Student: The target is a RidA/YER057c/UK114 family protein from Pseudomonadota, with this sequence: MTGTLRKIGGSARFSAIAVHNGQVHLAGQVSQLKDGDIEAQSRDVFAKVDALLTEAGSSREDLISVQIWLADMADYAGMNAVWDEWVSGVTPPTRVCVEARMAQPHYRVEVLAIAAAR

The starting nanobody is: QVQLVESGGGLVQPGGSLRLSCAASRSIASFYSMGWYRQAPGKERESVASHIGGGFTAYADSVKGRFTISRDNAKNTVYLQMNSLKPEDTAVYYCTTWNLLTQEESWGQGTQVTVSS

This is the structural model for those sequences.
Amino acid sequence: MTGTLRKIGGSARFSAIAVHNGQVHLAGQVSQLKDGDIEAQSRDVFAKVDALLTEAGSSREDLISVQIWLADMADYAGMNAVWDEWVSGVTPPTRVCVEARMAQPHYRVEVLAIAAAR
Amino acid sequence: QVQLVESGGGLVQPGGSLRLSCAASRSIASFYSMGWYRQAPGKERESVASHIGGGFTAYADSVKGRFTISRDNAKNTVYLQMNSLKPEDTAVYYCTTWNLLTQEESWGQGTQVTVSS
């Protein structure tokens, strides 16, 4: 089954949201905090994901898959503390979490989410 | 495209106070975040205070307890109340916003704050 491809928001470089074949794809999200610790950045990033899912007519309950990059794996426990609270009311999506050097040195976490469309 | 205009800077003695304002050309109720950065001569721009979606605020350690960020959606304005000012607070202060849908950050032109005896 093939649905209409919709691309919503973003800039000349990329779209914020793409919807196709019953799936919502979000652009990767980093925190707006320049000097927040991992817990603060994670709260911010997950709140941005919530806001984009809502804009797309989806929700945290509809998450299919989440990719998480950390600048340093020492932050794994701190990010998970926020993640565990964030998914505590739903069945969690599939997930991967790995280390990567990100586009700016202050980014501690980046999240890429895919969800089901309603 | 959002235009941001800062005001309220000036010369003040140590221990004094200033209130910076940032007027936006569009309603700020729809922005995900707004914040303040500063840049002293010869230094890199640094984050001072942020107001993020959901009412979360964050401050640089150097200004905690002295600076307060707030927003007034009806006036399309973000404020930075700066108390107990120190010479090291001397900088150009910039207002910023983040738009969730465009995924873009916007910056004002800056307002000079000088703390000198």

Where is the site?

Tutor: It spans a target helix, from A40 to E55, a loop from Q32 to G36, and nearby strands and loops around G10 and F14. Numbering is sequential along each chain, not an antibody scheme. None of these binders has been made or tested; all structures and outcomes are predictions.

Student: What comes of Y to Q at position 32, W to N at position 98 and L to Y at position 100?

Tutor: In CDR1, Y32 hydrogen-bonds to target D44 and touches target Q32, A47 and K48. In CDR3, W98 meets target Q32 and K48, while L100 covers target K48, A51 and L52. The design scores below the parent sequence, the best so far. The pose shifts: binder Q32 has no steady partner, N98 hydrogen-bonds to target Q32, and Y100 keeps only target K48. Reduced helix coverage may explain it.

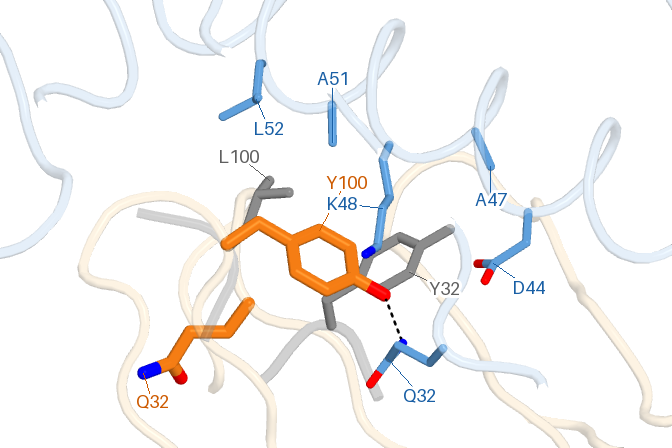
L to Y at position 100 and Y to Q at position 32 (old side chains gray, new orange), with target D44, K48 and A51 in blue. These views use one predicted model apiece and draw its polar contacts as dashes; the text goes by what most predictions agree on, which may be fewer bonds.

Student: And Y to F at position 32 alone?

Tutor: Y32 bonds to both the backbone and side chain of target D44. Removing its hydroxyl is expected to hurt. F32 makes no lasting contact and the binder moves, suggesting that those bonds hold the ring in place.

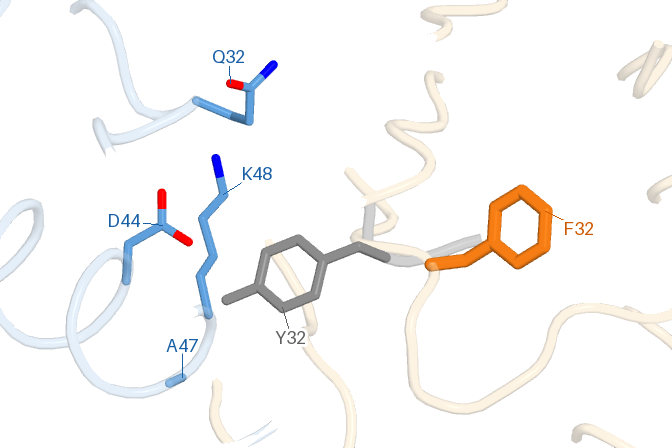
Y to F at position 32, with target Q32, D44, A47 and K48.

Student: What about L to K at position 101?

Tutor: L101, in CDR3, makes a backbone-to-backbone hydrogen bond with target G10 and rests against target E55. Predicted affinity is far lower, with no reliable pose. Although lysine could pair with glutamate, this spot seems to prefer a nonpolar side chain.

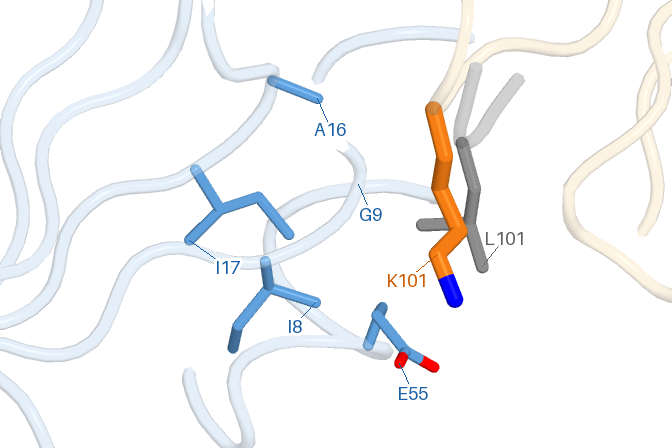
L to K at position 101, with target I8, I17 and E55.

Student: How about I to R at position 52 with E to Y at position 105?

Tutor: I52, in CDR2, lies against target L33 and D44; E105, in CDR3, grazes target Q32 and K34. The pair is predicted to bind far worse, and its placement is uncertain. Arginine may be too long there, but either mutation could be responsible.

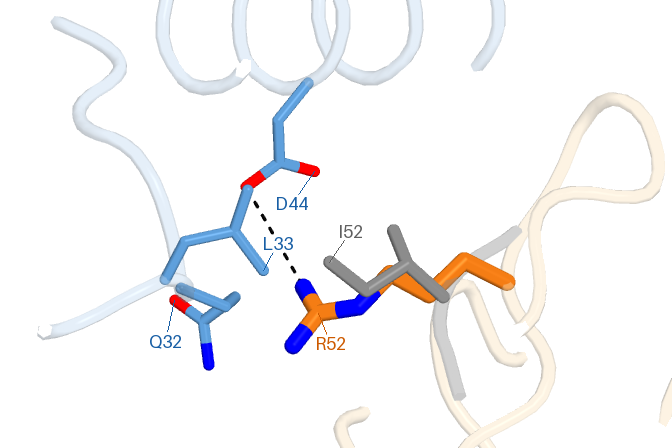
I to R at position 52, with target Q32, L33 and D44.

Student: What of W to L at position 98, N to S at position 99 and T to S at position 102?

Tutor: W98 contacts target Q32 and K48, N99 has no regular partner, and T102 brushes target G10 and S11. This design scores far below the parent sequence. No dependable pose emerges, so contacts cannot explain why.

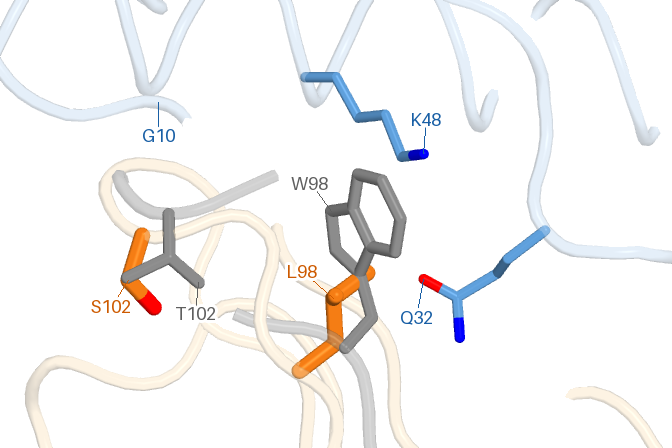
W to L at position 98 and T to S at position 102, with target G10, Q32 and K48.

Student: And I to L at position 52?

Tutor: I52 touches target L33 and D44. The mutation is expected to help, and this design becomes the parent sequence. Leucine keeps the same partners, so perhaps branching farther from the backbone simply fits better.

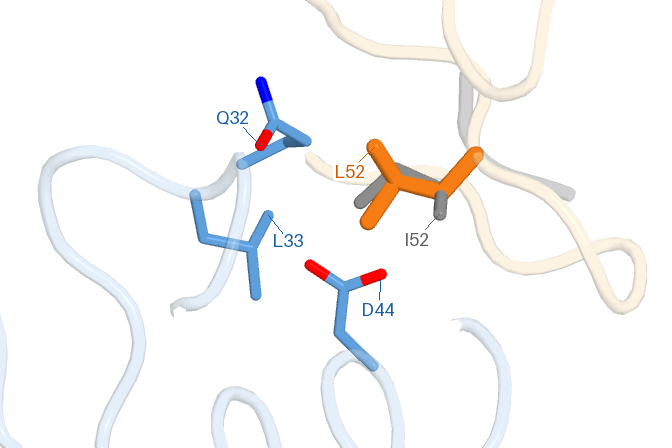
I to L at position 52, with target Q32, L33 and D44.

Student: What about L to I at position 52, W to L at position 98 and T to S at position 102?

Tutor: Binder L52 meets target L33 and D44, W98 meets target Q32 and K48, and T102 skims target G10 and S11. Predicted affinity is lower. I52 now touches target A47, L98 keeps only target Q32, and S102 grazes target G10. Still, a pose survives. The earlier design with S99 differs only at that position and has none, so N99 may support the shape of CDR3.

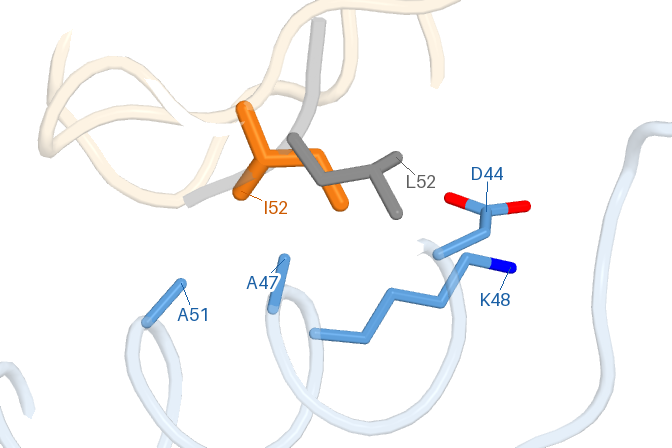
L to I at position 52, with the old binder overlaid on the new pose near target D44 and A47.

Student: How does F to Y at position 56 fare?

Tutor: F56, in CDR2, leans on target R43. The design scores about level with the parent sequence, which stays. Y56 only brushes target A40, so the R43 contact may contribute little.

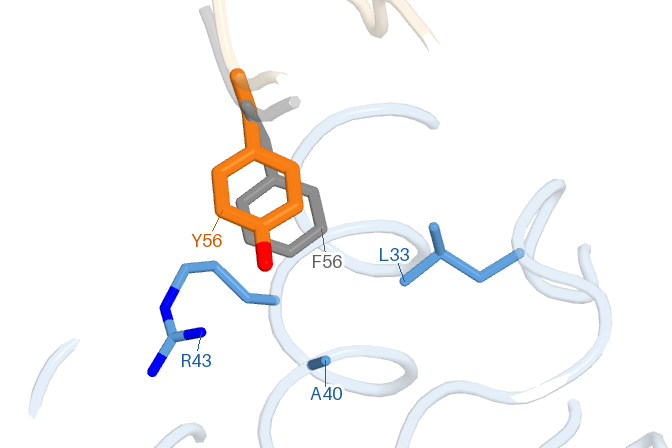
F to Y at position 56, with target L33, A40 and R43.

Student: And Y to R at position 32, L to F at position 52 and W to I at position 98?

Tutor: Y32 bonds to target D44, binder L52 touches target L33 and D44, and W98 lies on target Q32 and K48. Together the mutations are expected to hurt greatly. The binder finds no convincing placement, perhaps because several helix contacts change at once.

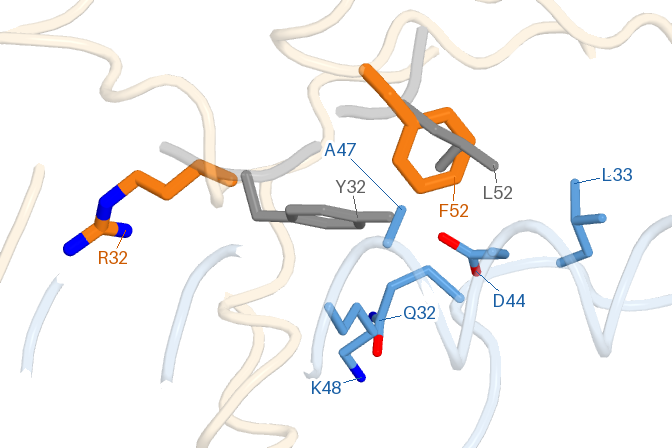
Y to R at position 32 and L to F at position 52, overlaid on the earlier pose near target L33, D44 and K48.

Student: What about Y to E at position 32, L to F at position 52 and L to V at position 101?

Tutor: Binder Y32 and L52 both contact target D44, while L101 meets target G10 and E55. The design is predicted to bind far worse, without a trustworthy pose. Glutamate might repel target D44, though its effect is not isolated.

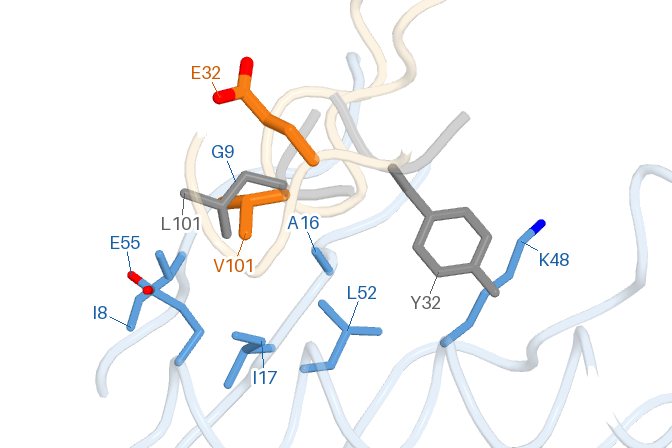
L to V at position 101 and Y to E at position 32, with target I17, K48 and E55.

Student: What comes of F to W at position 56 with Q to F at position 103?

Tutor: F56 touches target R43; Q103, in CDR3, touches target F14 and A16 and hydrogen-bonds to target Q29. Predicted affinity is about unchanged, so neither mutation is kept. W56 retains target R43, and F103 spreads over target G10, S11, F14 and A16. Added packing may offset the lost hydrogen bonds to target Q29 and, from Y32, to target D44.

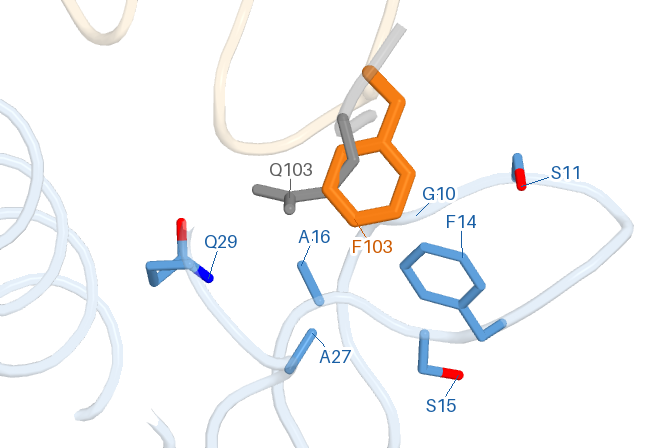
Q to F at position 103, with target G10, S11, F14, A16 and Q29.

Student: And G to P at position 53?

Tutor: G53, in CDR2, just reaches target A47. Proline is expected to hurt. It has no stable contact, the pose shifts, and Y32 loses its bonds to target D44. Binder E46 also approaches target D35, a like charge. Proline's rigid backbone may distort the loop.

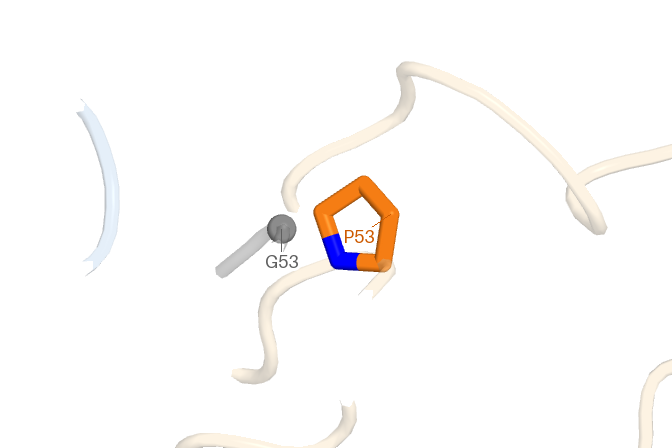
G to P at position 53, with the old binder overlaid on the new pose.

Student: How about W to F at position 98, L to S at position 101 and Q to W at position 103?

Tutor: W98 contacts target Q32 and K48, L101 target G10 and E55, and Q103 target F14, A16 and Q29. The design scores far below the parent sequence and cannot be placed reliably. Losing L101 is a plausible cause, given the lysine result, but the other mutations may contribute.

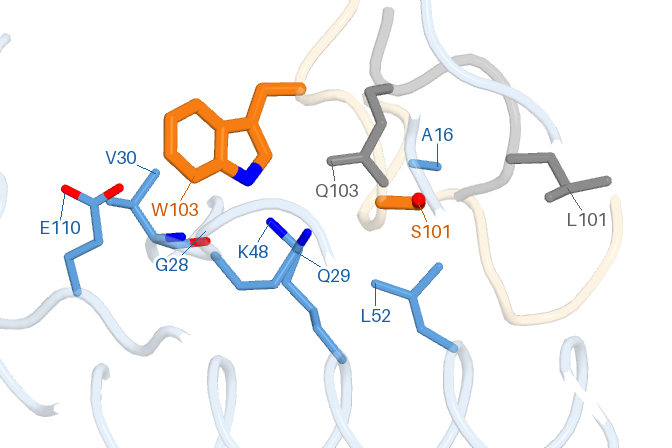
Q to W at position 103 and L to S at position 101, overlaid on the earlier pose near target A16, Q29 and L52.

Student: What of W to F at position 98 with L to F at position 100?

Tutor: W98 touches target Q32 and K48, and L100 touches target A51 and L52. This design is predicted to bind better and becomes the parent sequence. F98 keeps target Q32, F100 covers target K48, A51 and L52, and binder F31 gains target A51, L52 and E55. Broader helix packing seems to outweigh Y32 losing its bonds to target D44, though neither mutation can be credited alone.

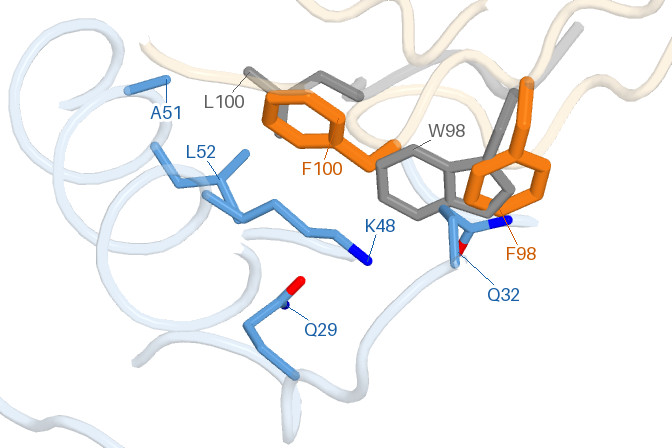
L to F at position 100 and W to F at position 98, with target Q32, K48, A51 and L52.

Student: And F to I at position 56?

Tutor: F56 now rests on target A40 and R43. Predicted affinity is much the same, and the parent sequence stands. I56 still reaches target R43, so a ring seems unnecessary.

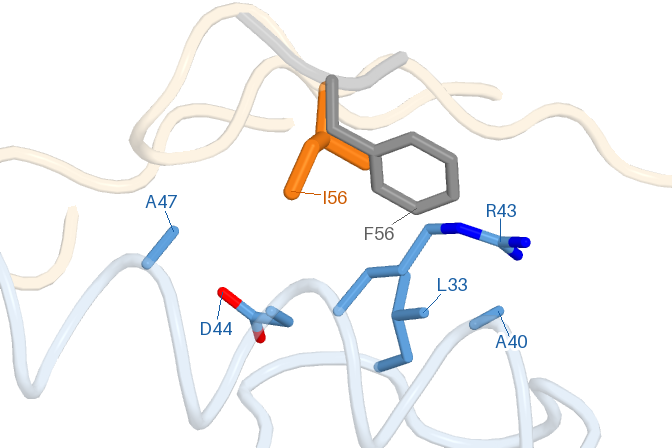
F to I at position 56, with target L33, A40 and R43.

Student: What about L to A at position 52, G to H at position 53 and F to L at position 56?

Tutor: Binder L52 contacts target L33 and D44, G53 skims target D44 and A47, and F56 meets target A40 and R43. The design scores above the parent sequence and replaces it. A52 keeps both partners, H53 only grazes the helix, and L56 touches target L33 and R43. Framework S47 gains contact with target K34 and a hydrogen bond to target D35, while binder S50 meets target L33. Smaller side chains at 52 and 56 may let the target loop settle closer, but the mutations are not separated.

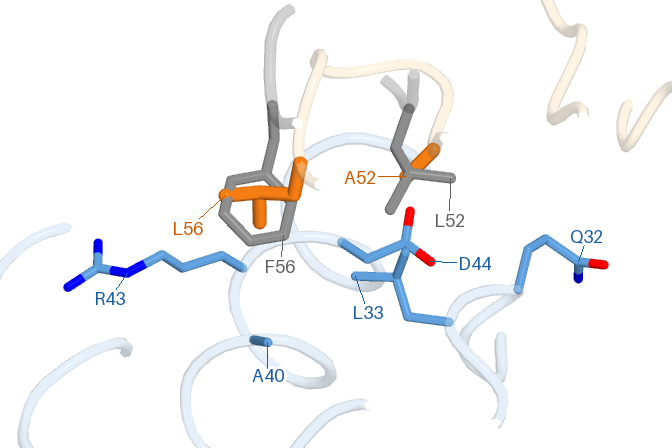
F to L at position 56 and L to A at position 52, with target L33, R43 and D44.

Student: And L to R at position 56?

Tutor: L56 lies against target L33 and R43. Predicted affinity is lower with arginine. R56 loses target L33 and sits against target R43, where the positive charges probably repel.

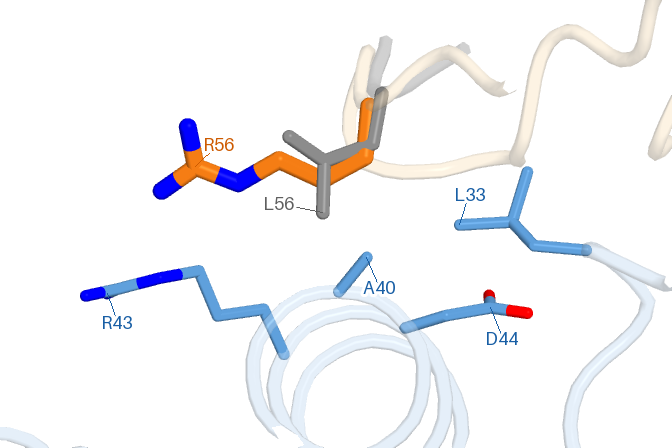
L to R at position 56, with target L33, A40, R43 and D44.

Student: Which design is best overall?

Tutor: The one carrying A52, H53, L56, F98 and F100, predicted to bind far better than the start, with a confidently modelled interface: QVQLVESGGGLVQPGGSLRLSCAASRSIASFYSMGWYRQAPGKERESVASHAHGGLTAYADSVKGRFTISRDNAKNTVYLQMNSLKPEDTAVYYCTTFNFLTQEESWGQGTQVTVSS

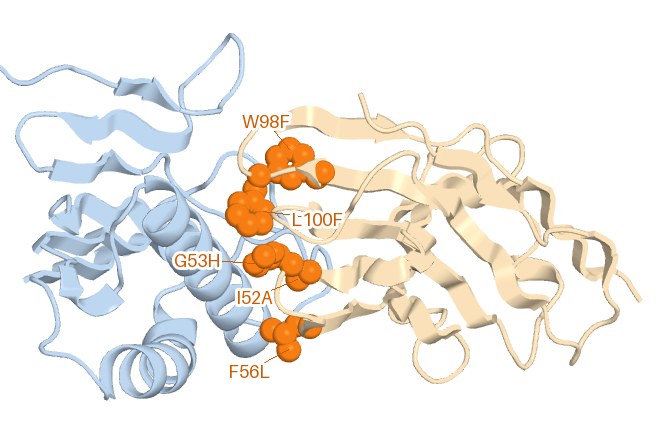
The final complex, with the target pale blue, the binder pale orange and side chains that differ from the start as orange spheres.

Student: So what does this target want from a binder?

Tutor: The predictions favor aromatic packing on the target helix around A51, from binder F31 and F100, with F98 against target Q32. They favor leucine at 101, its backbone bonded to target G10, and accept glutamine or phenylalanine at 103 beside target F14. Around target L33 they favor compact binder residues, S50, A52 and A58, plus an uncharged side chain at 56, while binder S47 and the A60 backbone hydrogen-bond to target D35.

They disfavor positive charge at binder positions 56 and 101, proline at 53 and probably serine at 99. Replacing binder Y32 is also expected to hurt in the starting design, although its hydrogen bonds are absent from the final interface.